Mutating a nanobody against a general secretion pathway domain protein

Our target is a general secretion pathway domain protein from Eubacteriales, possibly one domain of a longer chain. The site spans two helical stretches and the loops that follow them.

Here is the target: MQCKLHYLDRAEVGEYIKTHLAYAGADHDIFSDNAVDEIFKFSSGAARMVNKVCTHCLIYGAQNNRNIIDDHMVKFVVQGELS

And here is the starting nanobody: QVQLQESGGGLVQAGGSLRLSCAASGSTSGIYLMGWYRQAPGKEREFVAGIDRFGEPIYADSVKGRFTISRDNDTVYLQMNSLKPEDTAVYYCAAIQVTRSGGQWITLYWGQGTQVTVSS

Computed backbone of the complex, before any changes:
């Protein structure tokens, strides 16, 4: 069944990320506003691509002892892991 | 705090199949992502497949269509079909916990790895 949020606008991408992480137990915003901007720019709002970028960003952040994913980290992940 | 135990590796001929399993134990609340990486001799560890707690899978291009990841709570499975010699590697289970733990908000756990050898 296709997700109703197949293509998300910028605000929807931000809410999607926040809601999914909060449901899983996160009590802080793990992705900065600028990180969400970069995720939206790369993904063009495609939910599958948003998930892929977020997954790799979480791995990168964990490996580098980062509590917050910023836009520079998103750019690094996209160039290194997804290009 | 989270321990990952892989199983299911082994020796298989090209074209064959294997099913890997990884069970998480300990303080497993907040595990958002579970997945698999692999590392062949002399190569960097590379992403294979991942699955979030909502059941959404992600695959590396090199395994798409041949491997299937699935998840049942804190256990993740990797069904590997149509295996090629290029799939030979140590396969590591990974989990990302997003519940705050000791000053960390994003914590990565690794299993010890399981060897998969695909002979031609």
């Amino acid at each position: 069944m296709q997700c109703k949020l197949h293509y998300l606008d910028r605000a929807e991408v931000g809410e999607y990320i926040k809601t999914h992480l909060a449901y899983a137990g996160a009590d802080h915003d793990i992705f900065s506003d600028n990180a969400v901007d970069e995720i939206f720019k790369f993904s063009s709002g495609a939910a599958r691509m948003v998930n892929k970028v977020c997954t790799h960003c979480l791995i990168y952040g964990a490996q580098n002892n980062r509590n917050i994913i910023d836009d520079h980290m998103v750019k690094f992940v996209v160039q290194g892991e997804l290009s | 705090q989270v321990q990952l135990q892989e199983s299911g590796g082994g020796l298989v001929q090209a074209g064959g199949s294997l099913r890997l399993s990884c069970a998480a134990s300990g303080s497993t609340s907040g595990i958002y992502l579970m997945g698999w990486y692999r590392q062949a001799p002399g190569k960097e560890r590379e992403f294979v497949a991942g699955i979030d707690r909502f059941g959404e899978p992600i695959y590396a291009d090199s395994v798409k269509g041949r491997f299937t990841i699935s998840r049942d709570n804190d256990t993740v499975y990797l069904q590997m079909n149509s295996l090629k010699p290029e799939d030979t590697a140590v396969y590591y289970c990974a989990a990302i916990q997003v519940t705050r733990s000791g000053g960390q908000w994003i914590t990565l756990y690794w299993g010890q790895g399981t060897q998969v050898t695909v002979s031609s």

Residues are numbered sequentially along each chain, without an antibody scheme. Every structure and every effect on binding described here is computed, and none comes from an experiment.

At the outset, the binder's CDR1 and CDR2 lie against the target helices, around H20 to A24 and N51 to L58. CDR3 reaches from target L58 and I59 to the loops carrying H28 and N67. Each design is made from the parent sequence, meaning the best one so far.

We begin in CDR3 with I96→W, and predicted affinity decreases sharply. The isoleucine rests on target L58 and I59, whereas with tryptophan the nanobody cannot be placed reliably. The large ring probably does not fit this hydrophobic patch.

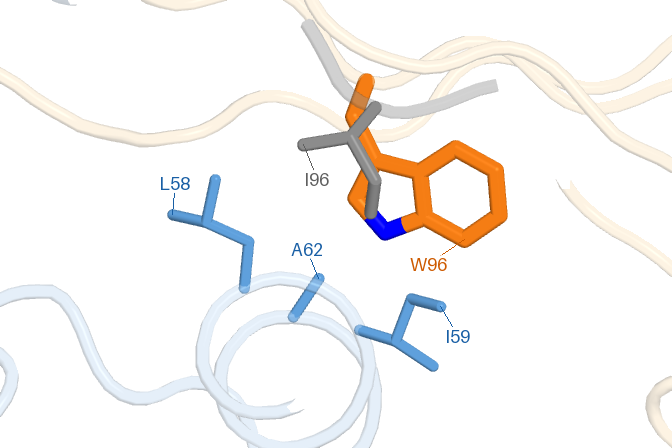
I96→W, with the old side chain in gray, the new in orange, and target L58, I59 and A62 in blue. Each close-up shows one of several predicted models, with close polar atoms joined by dashes; a bond that most other predictions lack is treated as absent in the text.

W105→T + I106→F, also in CDR3, is predicted to be deleterious. Threonine keeps the backbone hydrogen bond to target N67 but loses tryptophan's contact with I68. Phenylalanine gives up target L58 and picks up G61 and R66. This pair alone cannot tell us how the cost divides.

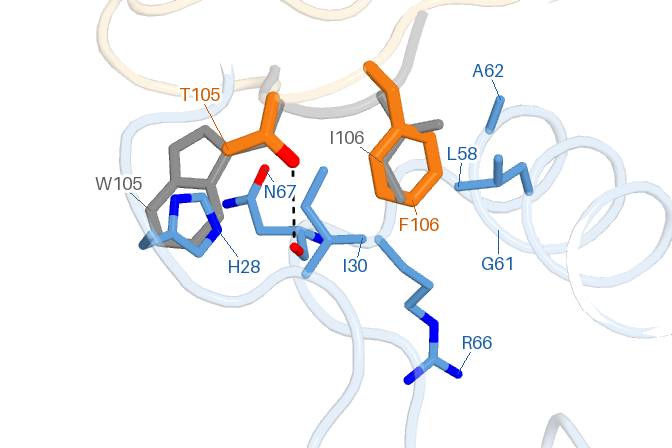
W105→T + I106→F among target H28, I30, L58, G61, R66 and N67.

With V98→P + G103→S + L108→D in CDR3, predicted binding is greatly reduced. Proline trades target I30 for L21, serine preserves the backbone bond to target N67, and aspartate shifts from target Q63 to A62. A constrained backbone or a charge beside nonpolar surface could be responsible.

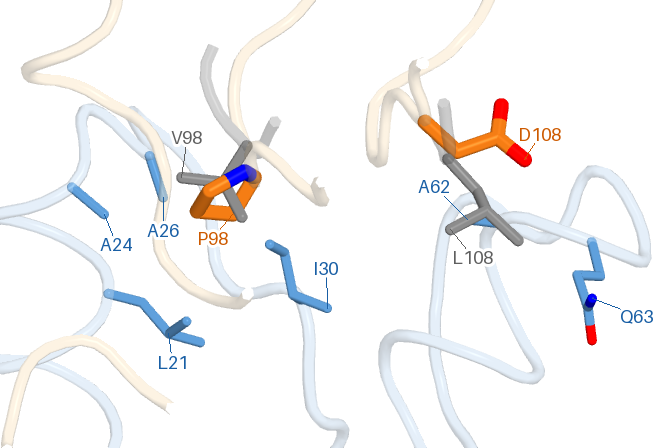
V98→P and L108→D with target L21, I30, A62 and Q63.

Now take G30→S in CDR1: predicted affinity decreases. Both residues only graze target A24, so local contacts offer no explanation. Elsewhere, binder L33 loses target L58 and binder I106 loses target N67, perhaps because the fit depends on glycine's flexibility.

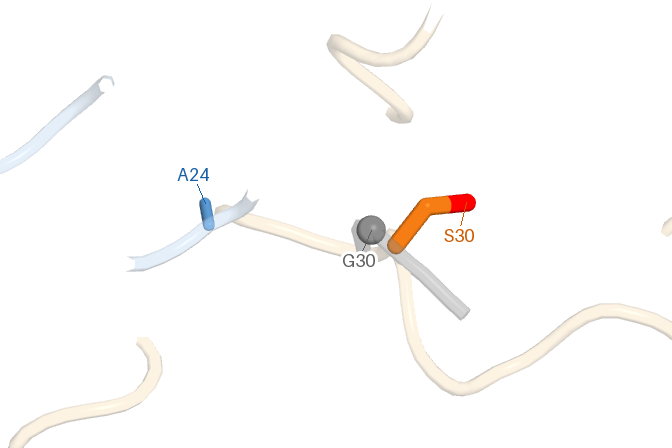
G30→S beside target A24.

W105→T by itself is predicted to be deleterious. Tryptophan lies against target H28, N67 and I68, with a backbone hydrogen bond to N67. Threonine here merely brushes N67, and new contacts from binder Q104 to target A26 and H28 apparently do not compensate.

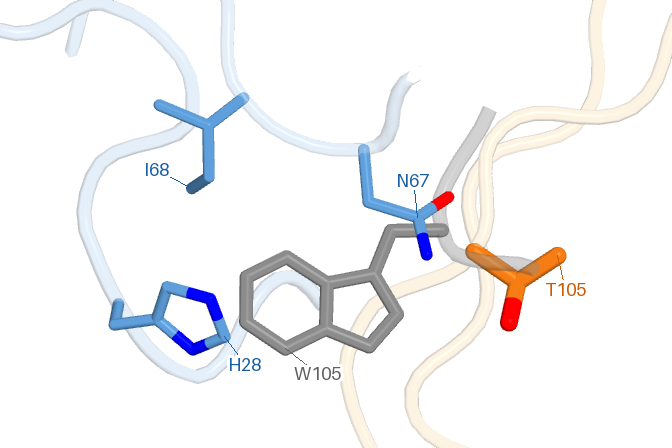
W105→T beside target H28, N67 and I68.

When we make V98→D, predicted affinity decreases steeply, and no dependable binding arrangement emerges. Valine sits among target A24, A26 and I30. Aspartate would likely have to shed water there with no charged partner in return.

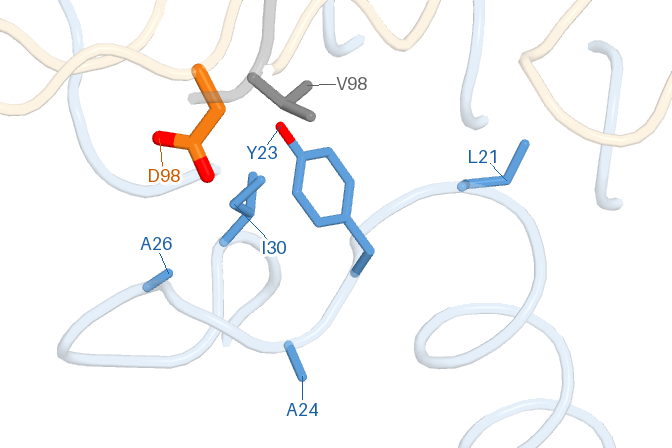
V98→D near target L21, A24, A26 and I30.

For W105→Q, predicted binding is reduced. Glutamine is longer than threonine, yet it too loses target H28 and I68 and hardly reaches N67. Together, these mutations suggest that the target's loops favor a broad aromatic surface.

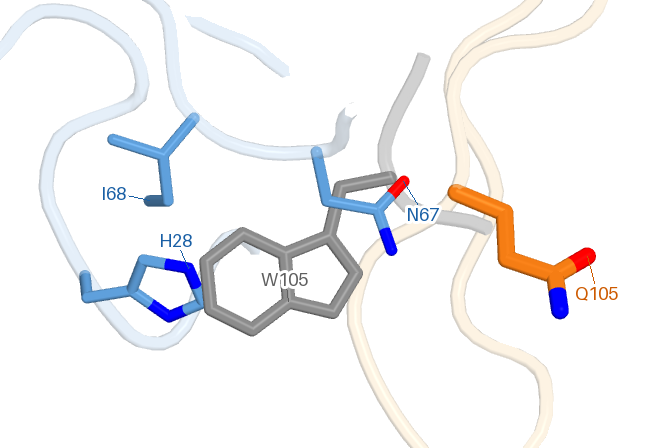
W105→Q with target H28, N67 and I68.

The design I58→Q + Y59→N + R100→N is predicted to be deleterious. In CDR2, glutamine adds hydrogen bonds to target T55 and the N51 backbone, while binder position 59 loses a faint contact with target K52. In CDR3, N100 bonds to the target's G25 backbone, where arginine bonded to H28. Packing on target Y23 and A24 also thins, which may outweigh the new bonds.

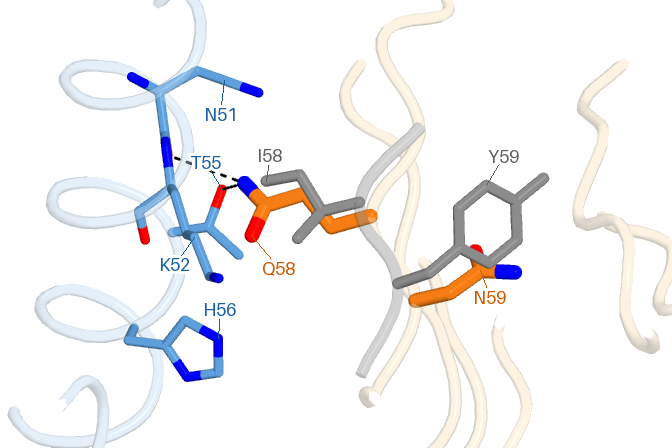
I58→Q and Y59→N near target N51, K52, T55 and H56.

Combine L33→P + I106→V, and predicted binding is severely reduced, leaving the complex uncertain. The CDR1 leucine had covered target T55 and L58, and the isoleucine had nestled among target I30, L58, A62 and I69. Proline may distort its loop and valine may leave a gap, but we cannot separate the effects.

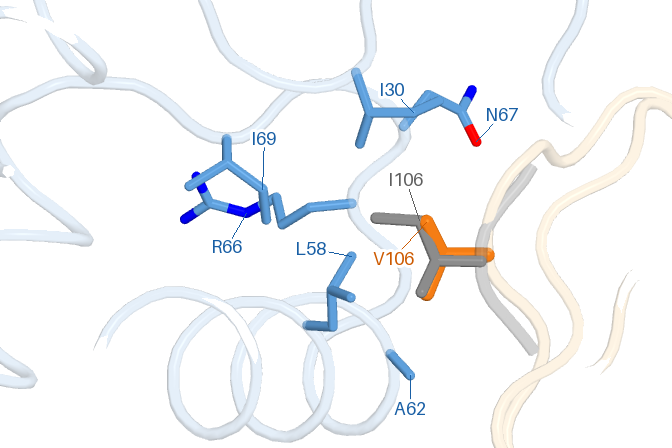
I106→V among target I30, L58, A62 and I69.

L33→R + F54→V is predicted to be strongly deleterious, again without a trustworthy placement. Arginine would bring charge toward the target's nonpolar L58, while valine removes the CDR2 ring that leaned on target H20 and Y23. Either could contribute.

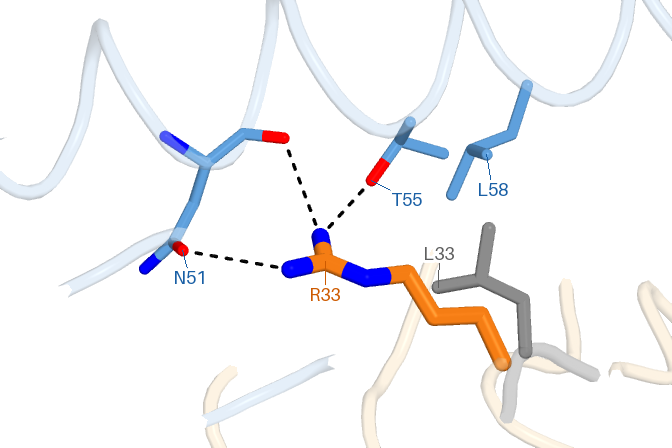
L33→R near target N51, T55 and L58.

With L33→F alone, predicted affinity decreases. Phenylalanine keeps target T55 but exchanges L58 for I59, so shape seems to matter as well as hydrophobicity.

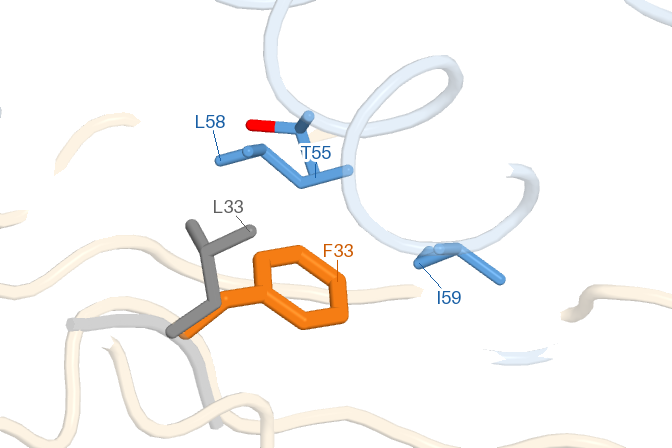
L33→F beside target T55, L58 and I59.

Back in CDR3, V98→A + T99→D leaves predicted binding much reduced, with no reliable model of the complex. Alanine offers less surface to target A24, A26 and I30, and aspartate puts a charge where threonine skimmed target A24 and G25. Either might be costly. The starting nanobody is still the parent sequence.

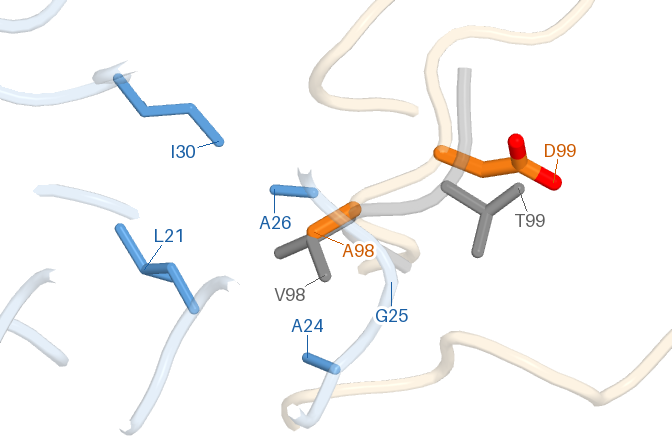
V98→A + T99→D near target A24, G25, A26 and I30.

In CDR2, D52→N is predicted to be beneficial. Aspartate had no consistent partner, whereas asparagine hydrogen bonds to target N51, plausibly because an amide can donate as well as accept. Binder E56 also gains a bond to target Y16, and binder I58 meets target H56. This becomes the parent sequence.

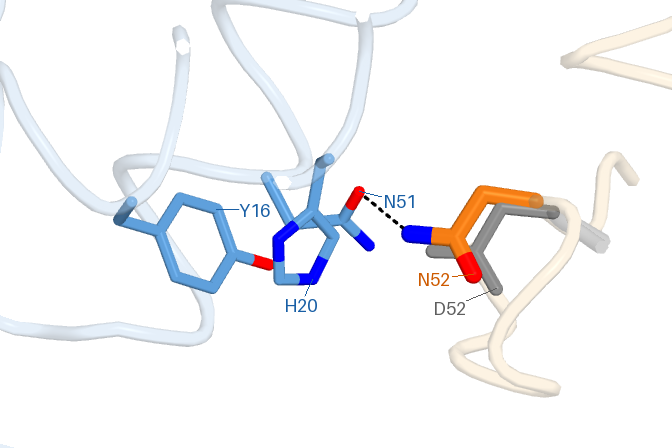
D52→N with target Y16, H20 and N51.

On that background we add F54→M + Q104→R, and predicted affinity increases. Methionine retains the contacts with target H20 and Y23. In CDR3, arginine presses against target N65 and hydrogen bonds to it, where the parent's glutamine made only glancing contact. Its longer reach may help, though neither mutation is tested alone. Both are carried forward.

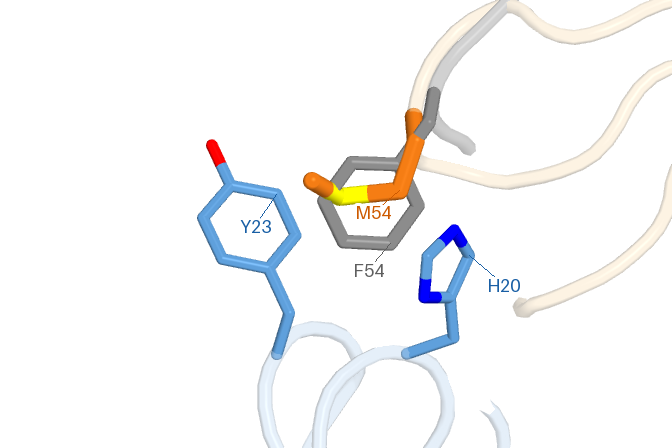
F54→M against target H20 and Y23.

For I58→F + V98→L + T99→A, predicted binding is sharply reduced. Phenylalanine loses target K52, leucine swaps target A26 for L21, and alanine lets go of target G25. The bond from binder N52 to target N51 disappears too, as does the salt bridge from binder R100 to target D27. The two bulkier residues may displace the loops, and we keep the parent sequence.

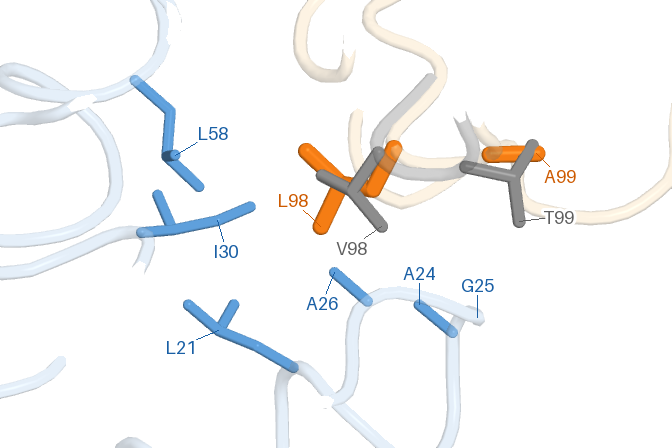
V98→L and T99→A near target L21, G25, A26 and I30.

With L33→M + T99→R + R100→E, predicted binding is improved. Methionine holds target T55 but not L58. Binder position 99, formerly against target G25, takes over the salt bridge to target D27 from position 100. Binder E100 hydrogen bonds to target H28 and, through its backbone, to D27, despite bringing like charges together. The neighboring arginine may offset that repulsion, but the gain belongs to the three mutations jointly, and all are kept.

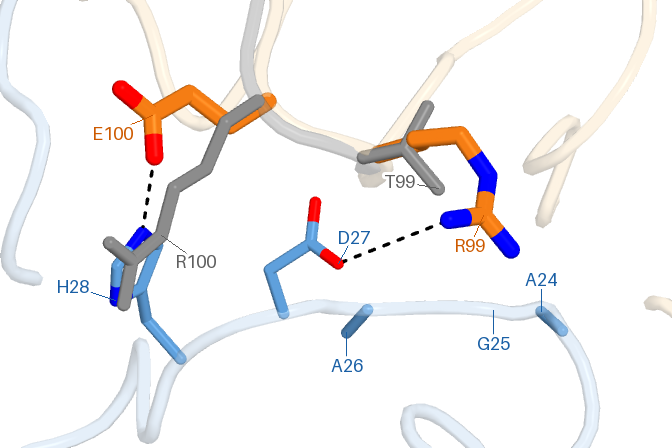
T99→R and R100→E along target G25, A26, D27 and H28.

That makes the overall best design L33→M + D52→N + F54→M + T99→R + R100→E + Q104→R, with predicted binding greatly improved over the start.

Its sequence is: QVQLQESGGGLVQAGGSLRLSCAASGSTSGIYMMGWYRQAPGKEREFVAGINRMGEPIYADSVKGRFTISRDNDTVYLQMNSLKPEDTAVYYCAAIQVRESGGRWITLYWGQGTQVTVSS

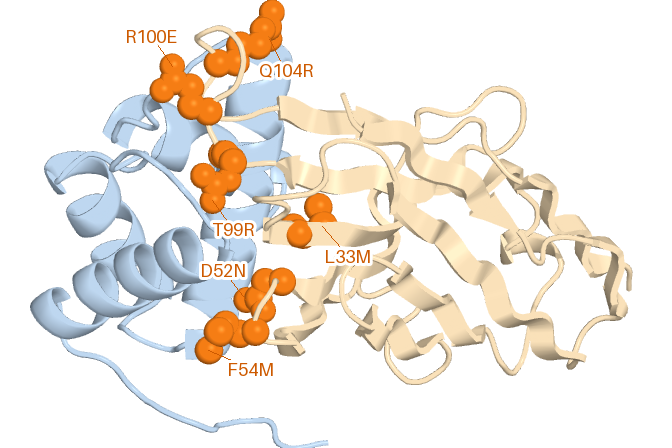
The final complex, with the target in pale blue, the binder in pale orange and the mutated side chains as orange spheres.

So what does this target want? The predictions favor a closely fitted hydrophobic center. Binder Y32 covers target H20, L21, A24 and L58; binder I96 meets target L58 and I59; and binder V98 and I106 share target I30. Aromatic W105 on the binder spans the target's H28 and N67 loops, while framework Y37 and F47 rest on target I59 and H56. Flexible, nonpolar methionine is accommodated at binder positions 33 and 54.

Around that center, the predictions favor polar partners: a neutral amide at binder 52 for target N51 and, on the evidence of combined mutations, arginines at binder 99 and 104 for target D27 and N65, with glutamate at binder 100 for target H28. Within the binder, they argue against great bulk at 96, a negative charge at 98, an aromatic ring at 33, smaller polar residues at 105, and serine in place of G30.